# Fitting a helical minibinder to a CBS domain-containing protein

This site on a CBS domain-containing protein from Pseudoalteromonas mixes exposed hydrophobic side chains with charged groups and loop backbone. A binder has to cover the greasy surface while leaving polar groups a partner or access to water.

Target sequence: MKLSNLMSTPVVTCSPDDTLRVVNDIFKRTQFHHVLVVEQSLLVGVVSDRDIFKALSPNVGKASASKADLATLNKRVSQIMTHSPVCLPVHAQLIDVVKLFNEHIITCVPIVNEQRQPVGIVTWRDIMRLLLERYQSKAGK

Starting minibinder, 81 residues: MIKELEKRLEKKQKKLEKLIKEIYKFSGEGDRLYREGPKTPEERRELEKAFEKFQRVRRKYFKAFLEYLKIEEEEEKEEKQ

A model of the two together, with the target as the first chain:
């Protein structure tokens, strides 16, 4: 099975020098759970919504938020991102992705071209959706 | 044989979906990612505990899925002999 049919495109990206405010706003406006970190067109990291939860003060969205609470929004992506994420090339197969999810504690696999520029992302949810569709199709429902 | 493995995968997938719902109830209603998350140290510990359980089940799911794909490939090769 080709990854191009499975992966999510276009990818949402940010810079290592971006603030957590920028990434938090992306998650607030989208259904995405991951943002790819790109430097000079090259994949250098990944940030998840869970990473943001852990890094921001829980008070940020409250009227009672202190200056210190709000300062957590000014942290940089490079301070919290997953560096050098496990990734796969565009021509990889479904089994290659499943092997990575089995071998690593990861929630997504970035897909890169030969220049190591990100072109897509495959999440564990994408894999689960695929299996459900195949099972339902074979069952003739 | 492959049908039995498909049933096992479906059961594990349903369990994962349930665990995800438990995890995300601490992130708030609707627009969960931003607004609330865990508000107390106790809620944070419960979220971490739920996530650890989720990871264990997810690993079992992908181990089984890898097994399923290998069997499917072997069956395809035998049919094309």
């Amino acid at each position: 099975m080709k990854l191009s049919n499975l992966m999510s495109t276009p990818v949402v990206t940010c810079s290592p020098d971006d603030t957590l405010r920028v990434v938090n706003d992306i998650f607030k406006r989208t259904q995405f759970h991951h943002v790819l970190v790109v430097e000079q067109s090259l994949l250098v990291g990944v940030v998840s919504d869970r990473d943001i939860f852990k890094a921001l003060s829980p008070n940020v969205g409250k009227a009672s938020a202190s200056k210190a609470d709000l300062a957590t929004l000014n942290k940089r992506v490079s301070q919290i991102m997953t560096h050098s994420p496990v990734c796969l090339p565009v021509h990889a197969q479904l089994i290659d992705v499943v092997k990575l999810f089995n071998e690593h504690i990861i929630t997504c696999v970035p897909i890169v071209n030969e220049q190591r520029q990100p072109v897509g992302i495959v999440t564990w949810r994408d894999i689960m959706r695929l299996l459900l569709e195949r099972y339902q199709s074979k069952a003739g429902k | 044989m492959i049908k039995e493995l498909e049933k096992r995968l479906e059961k594990k997938q349903k369990k994962l979906e349930k665990l995800i719902k438990e995890i995300y109830k601490f992130s708030g209603e609707g627009d969960r990612l931003y607004r609330e998350g865990p508000k107390t140290p106790e809620e944070r510990r419960e979220l971490e505990k739920a996530f650890e359980k989720f990871q264990r089940v997810r690993r079992k799911y992908f181990k089984a899925f890898l097994e399923y794909l290998k069997i499917e490939e072997e069956e395809e090769k035998e049919e094309k002999q």

Every structure and binding outcome here is computed, not measured. Each candidate makes substitutions in the running best, initially the starting binder, and these carry forward only if it becomes the new running best.

## Helix 2 and the hydrophobic surface

The first candidate combines F54Y and L69R. Binder F54 rests on target W124, and binder L69 on target L94, I95 and V98. The pair is predicted to weaken binding. No reliable pose emerges, though a charge in that hydrophobic patch is a plausible cause.

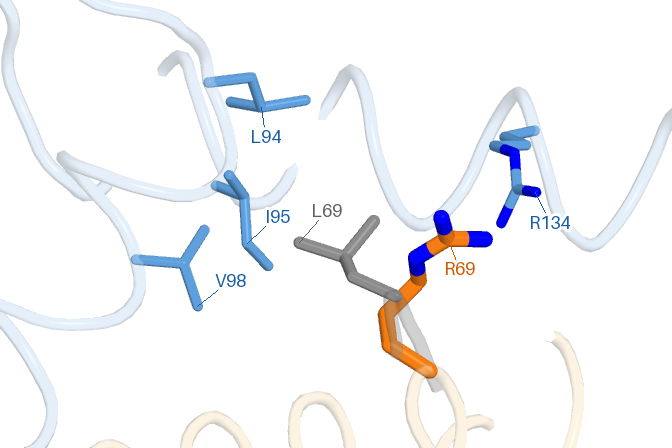
L69R beside target L94, I95 and V98, with the old side chain gray, the new orange and target residues blue. Each close-up shows one of several predicted models, with close polar atoms joined by dashes; the text counts only contacts that most of the models share.

Next come F51M and R58H. Binder F51 touches target R50, while binder R58 lies against target W124 and hydrogen-bonds to the I106 backbone. Predicted binding is essentially unchanged. M51 meets target K54 and H58 meets target F101 and W124, so new packing may offset what is lost.

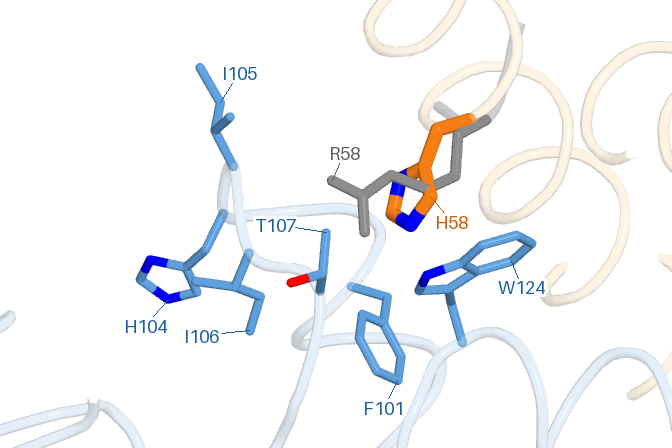
R58H near target F101, I106 and W124.

E48D shortens a side chain salt-bridged to target R50, and L69G removes the one covering target L94, I95 and V98. The calculation disfavors this candidate and cannot place it confidently. Glycine probably costs both packing and helix stability, although D48 may contribute.

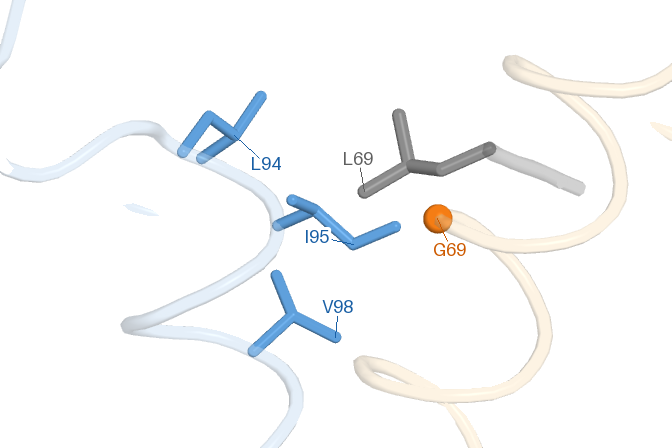
L69G, laid onto the earlier pose, with target L94, I95 and V98.

R58H, beside target W124 and I106, returns with E72S, which replaces a glutamate paired with target R134 and K138. Both are predicted to be tolerated, without gain. H58 again touches target F101 and W124, and S72 has no lasting partner, suggesting those salt bridges are dispensable.

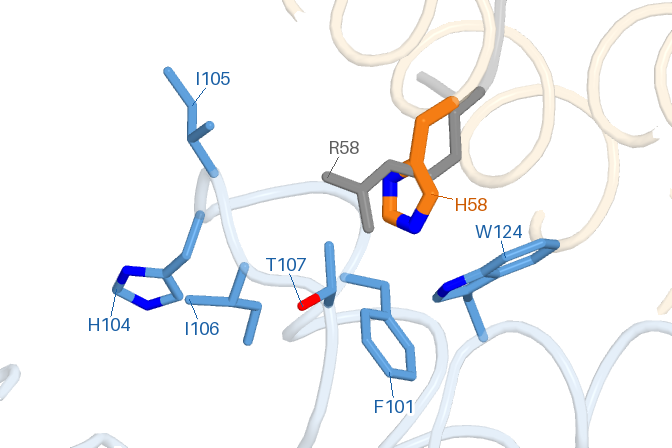
R58H with target F101, I106 and W124.

## The target loop around H104

S27D and R59Q alter residues that only graze target F53 and N102, respectively. This candidate is predicted to bind much more tightly and becomes the running best. Q59 hydrogen-bonds to the backbone of target F101 and H104, whereas D27 has no steady contact. Binder L33 also reaches target F53, while binder E48 loses its salt bridge and R58 its hydrogen bond. The glutamine amide plausibly helps, but neither substitution is tested alone.

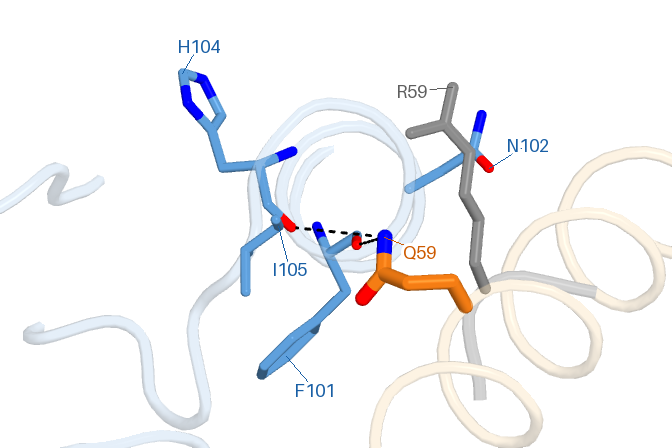
R59Q beside target F101, N102 and H104.

R58Y changes a residue lying on target W124, and E73H one brushing target I95. The result is expected to be a far weaker binder. Y58 contacts target F101, W124 and the I106 backbone, and H73 makes no steady contact. Binder Q59 loses its bond to target F101, so the bulky ring may disturb its neighbor.

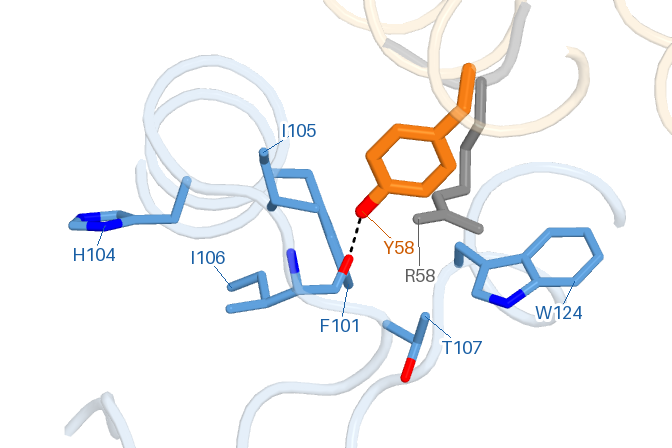
R58Y near target F101, I106 and W124.

## Contacts along both helices

Binder Y24 hydrogen-bonds to target H33 and D49, and binder L69 covers target L94, I95 and V98. Combining Y24R with L69P is predicted to be severely damaging. The pose is uncertain, but proline, lacking a backbone NH, likely disrupts helix 2.

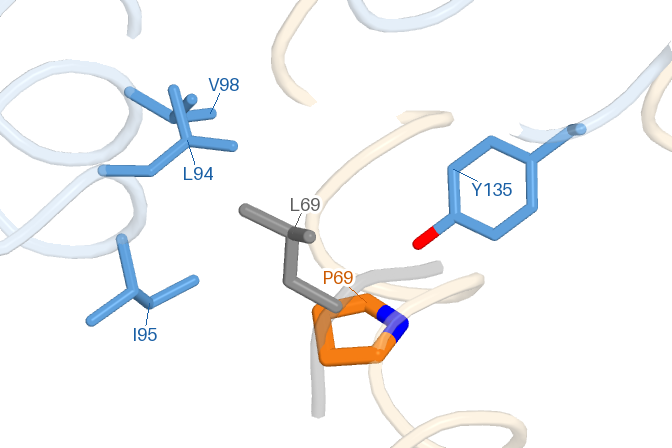
L69P beside target L94, I95 and V98.

L16S and R44Y replace residues resting on target M128 and F53, respectively. The calculation strongly disfavors the pair. There is no dependable pose to explain why, though serine offers little of leucine's hydrophobic surface.

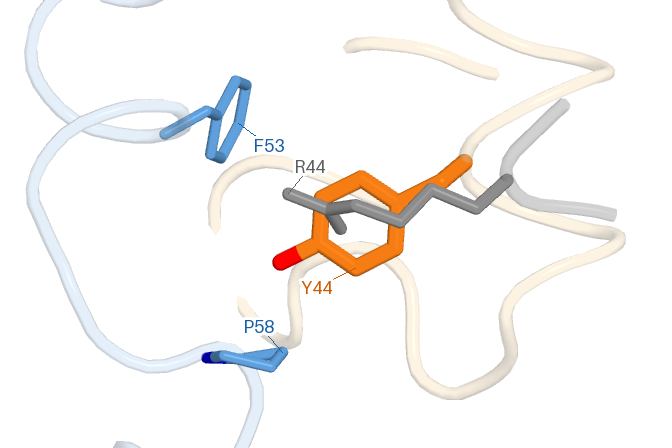
R44Y near target F53 and P58.

D31E lengthens an aspartate that engages target H33 and R125, while F62L removes a ring nestled among target F101, N102, W124 and I127. Binding is predicted to weaken sharply. No trustworthy pose results; leucine may underfill the pocket, or glutamate may overshoot its polar partners.

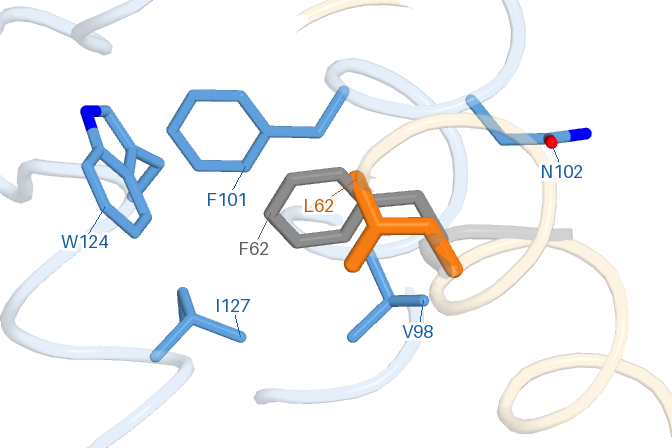
F62L among target F101, N102, W124 and I127.

## Around target M128 and L131

Q13M and Y61F both remove polar groups. Binder Q13 hydrogen-bonds to the target M128 backbone, and binder Y61 lies across target M128 and L131. The pair is predicted to strengthen binding, giving a new running best. The pose shifts: M13 meets target L131 and Y135, F61 adds target I127, and binder L16 and I20 settle on target L131 and M128. Better hydrophobic matching is the likely shared benefit.

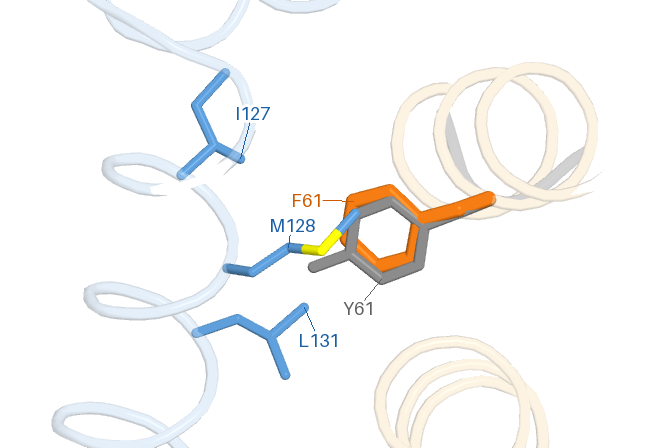
Y61F against target I127, M128 and L131.

Binder L16 now touches target L131, and binder Y34 touches target D49 and F53. With L16Y and Y34L, the design is predicted to bind much more weakly. Y16 finds no stable partner and L34 keeps only target F53, so lost packing at either position could be responsible.

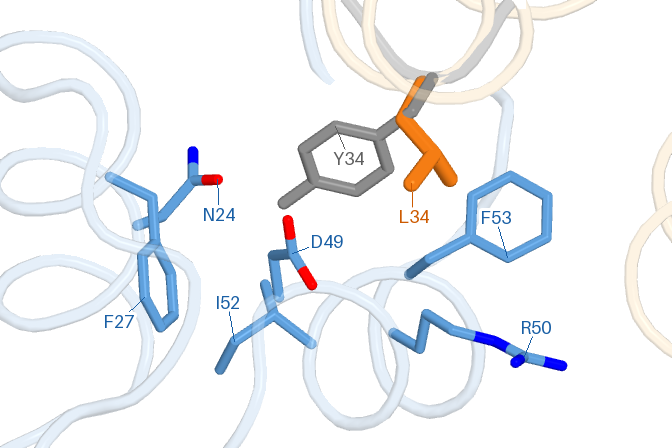
Y34L near target D49 and F53.

F62T replaces the ring among target F101, N102, W124 and I127, and K63T changes a residue whose backbone hydrogen-bonds to target N102. This candidate is heavily disfavored by the calculation. Its placement is unreliable, but threonine is small and a poor helix former, which could hurt pocket filling and folding alike.

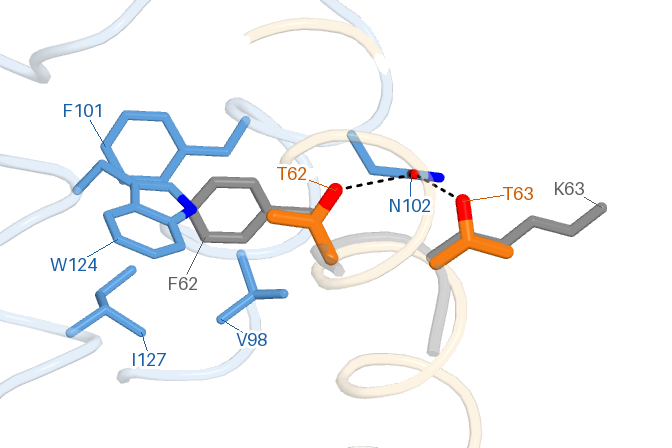
F62T and K63T with target F101, N102, W124 and I127.

L16Q alters the contact with target L131, and Q59S shortens the residue bonded to the target F101 backbone. A much weaker binder is expected. Neither new side chain holds a contact: glutamine is probably too polar for its site, and serine too short.

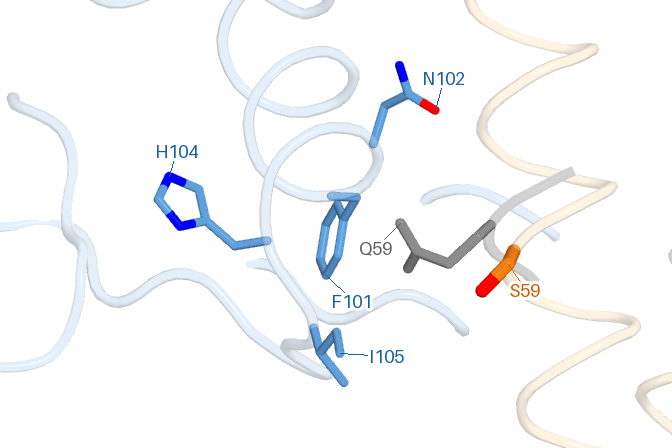
Q59S beside target F101, N102 and H104.

## Target W124 and the flanking patches

R58K changes the residue on target W124, and E78L one with no regular partner. Together they are predicted to be advantageous, and the candidate becomes the running best. K58 retains W124 and hydrogen-bonds to the target I106 backbone, binder F62 adds target V98 and M128, and L78 stays unengaged. Lysine seems the likelier contributor, perhaps through overall fit, since Y58 makes the same bond in a disfavored candidate.

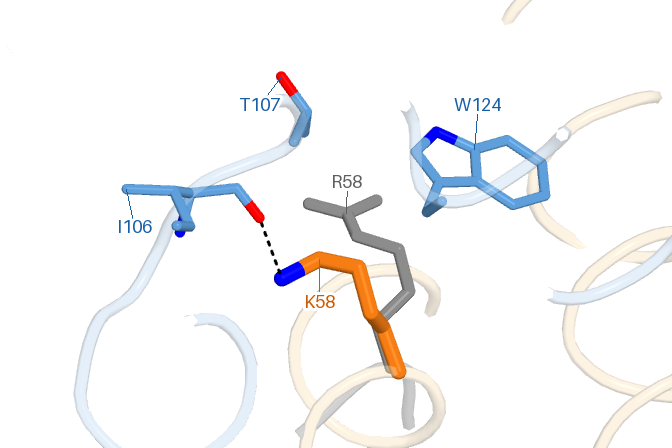
R58K with target I106, T107 and W124.

E43D affects a residue without steady contacts, while F65Y adds a hydroxyl to the ring on target V98, I127 and L131. Predicted binding stays about level, so neither is kept. D43 remains free and Y65 keeps the same partners, suggesting room for the hydroxyl.

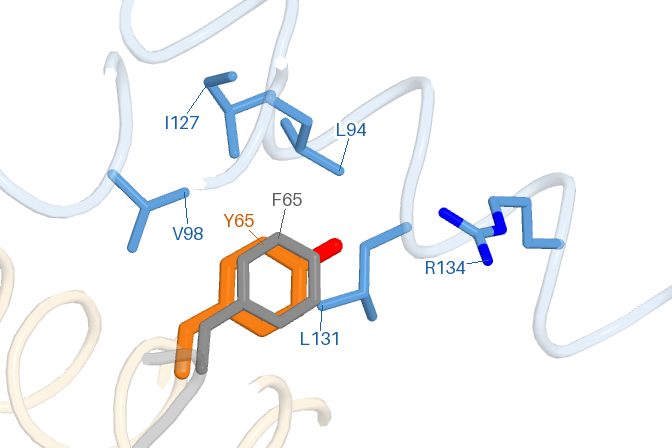
F65Y against target V98, I127 and L131.

L16F enlarges the side chain on target L131, and R44Q replaces an arginine lying along target F53 and P58. The calculation disfavors the combination. F16 still touches L131, but Q44 loses its partners and binder P38 leaves target F53, which may explain the decline.

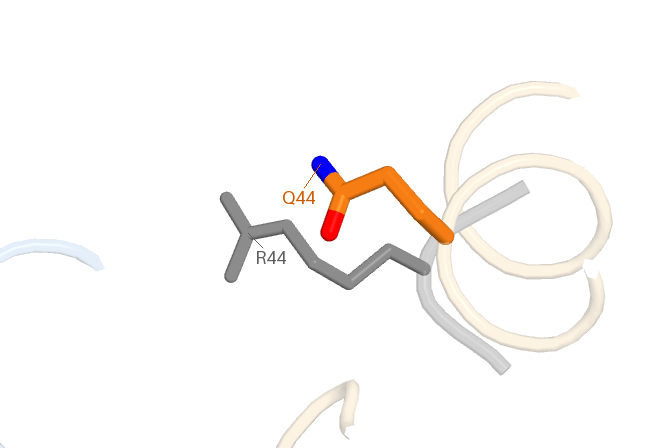
R44Q, with the old binder laid onto the new pose and no target residue close enough to draw.

## The whole interface

The best design overall carries Q13M, S27D, R58K, R59Q, Y61F and E78L. It has a confidently modelled interface and is predicted to bind far more tightly than the start.

Final sequence: MIKELEKRLEKKMKKLEKLIKEIYKFDGEGDRLYREGPKTPEERRELEKAFEKFQRVKQKFFKAFLEYLKIEEEEEKLEKQ

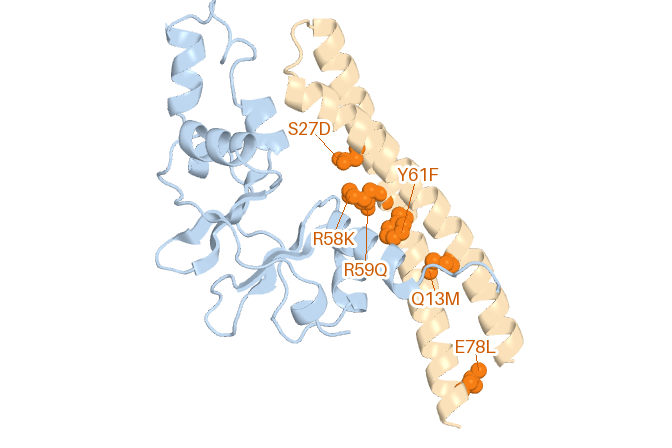
The final complex, with the target pale blue, the binder pale orange and side chains that differ from the start as orange spheres.

The predictions favor a hydrophobic binder face. Binder M13, L16, I20 and F61 cover the target helix around M128 and L131, binder F62 sits between target F101 and W124, and binder F65, L66 and L69 cover the patch around target V98. Position 65 accepts tyrosine too. Farther along, binder Y34 and R44 lay large side chains on target F53.

Among polar contacts, the favored design reaches target backbone with an amide at binder position 59 and a slender lysine at 58, and binder D27 ends up paired with target R125. Although paired substitutions leave individual blame uncertain, the predictions argue against charge or helix breakers at binder position 69, smaller nonaromatic residues at 62, polar or bulkier replacements at 16, tyrosine at 58 and a shorter side chain at 59.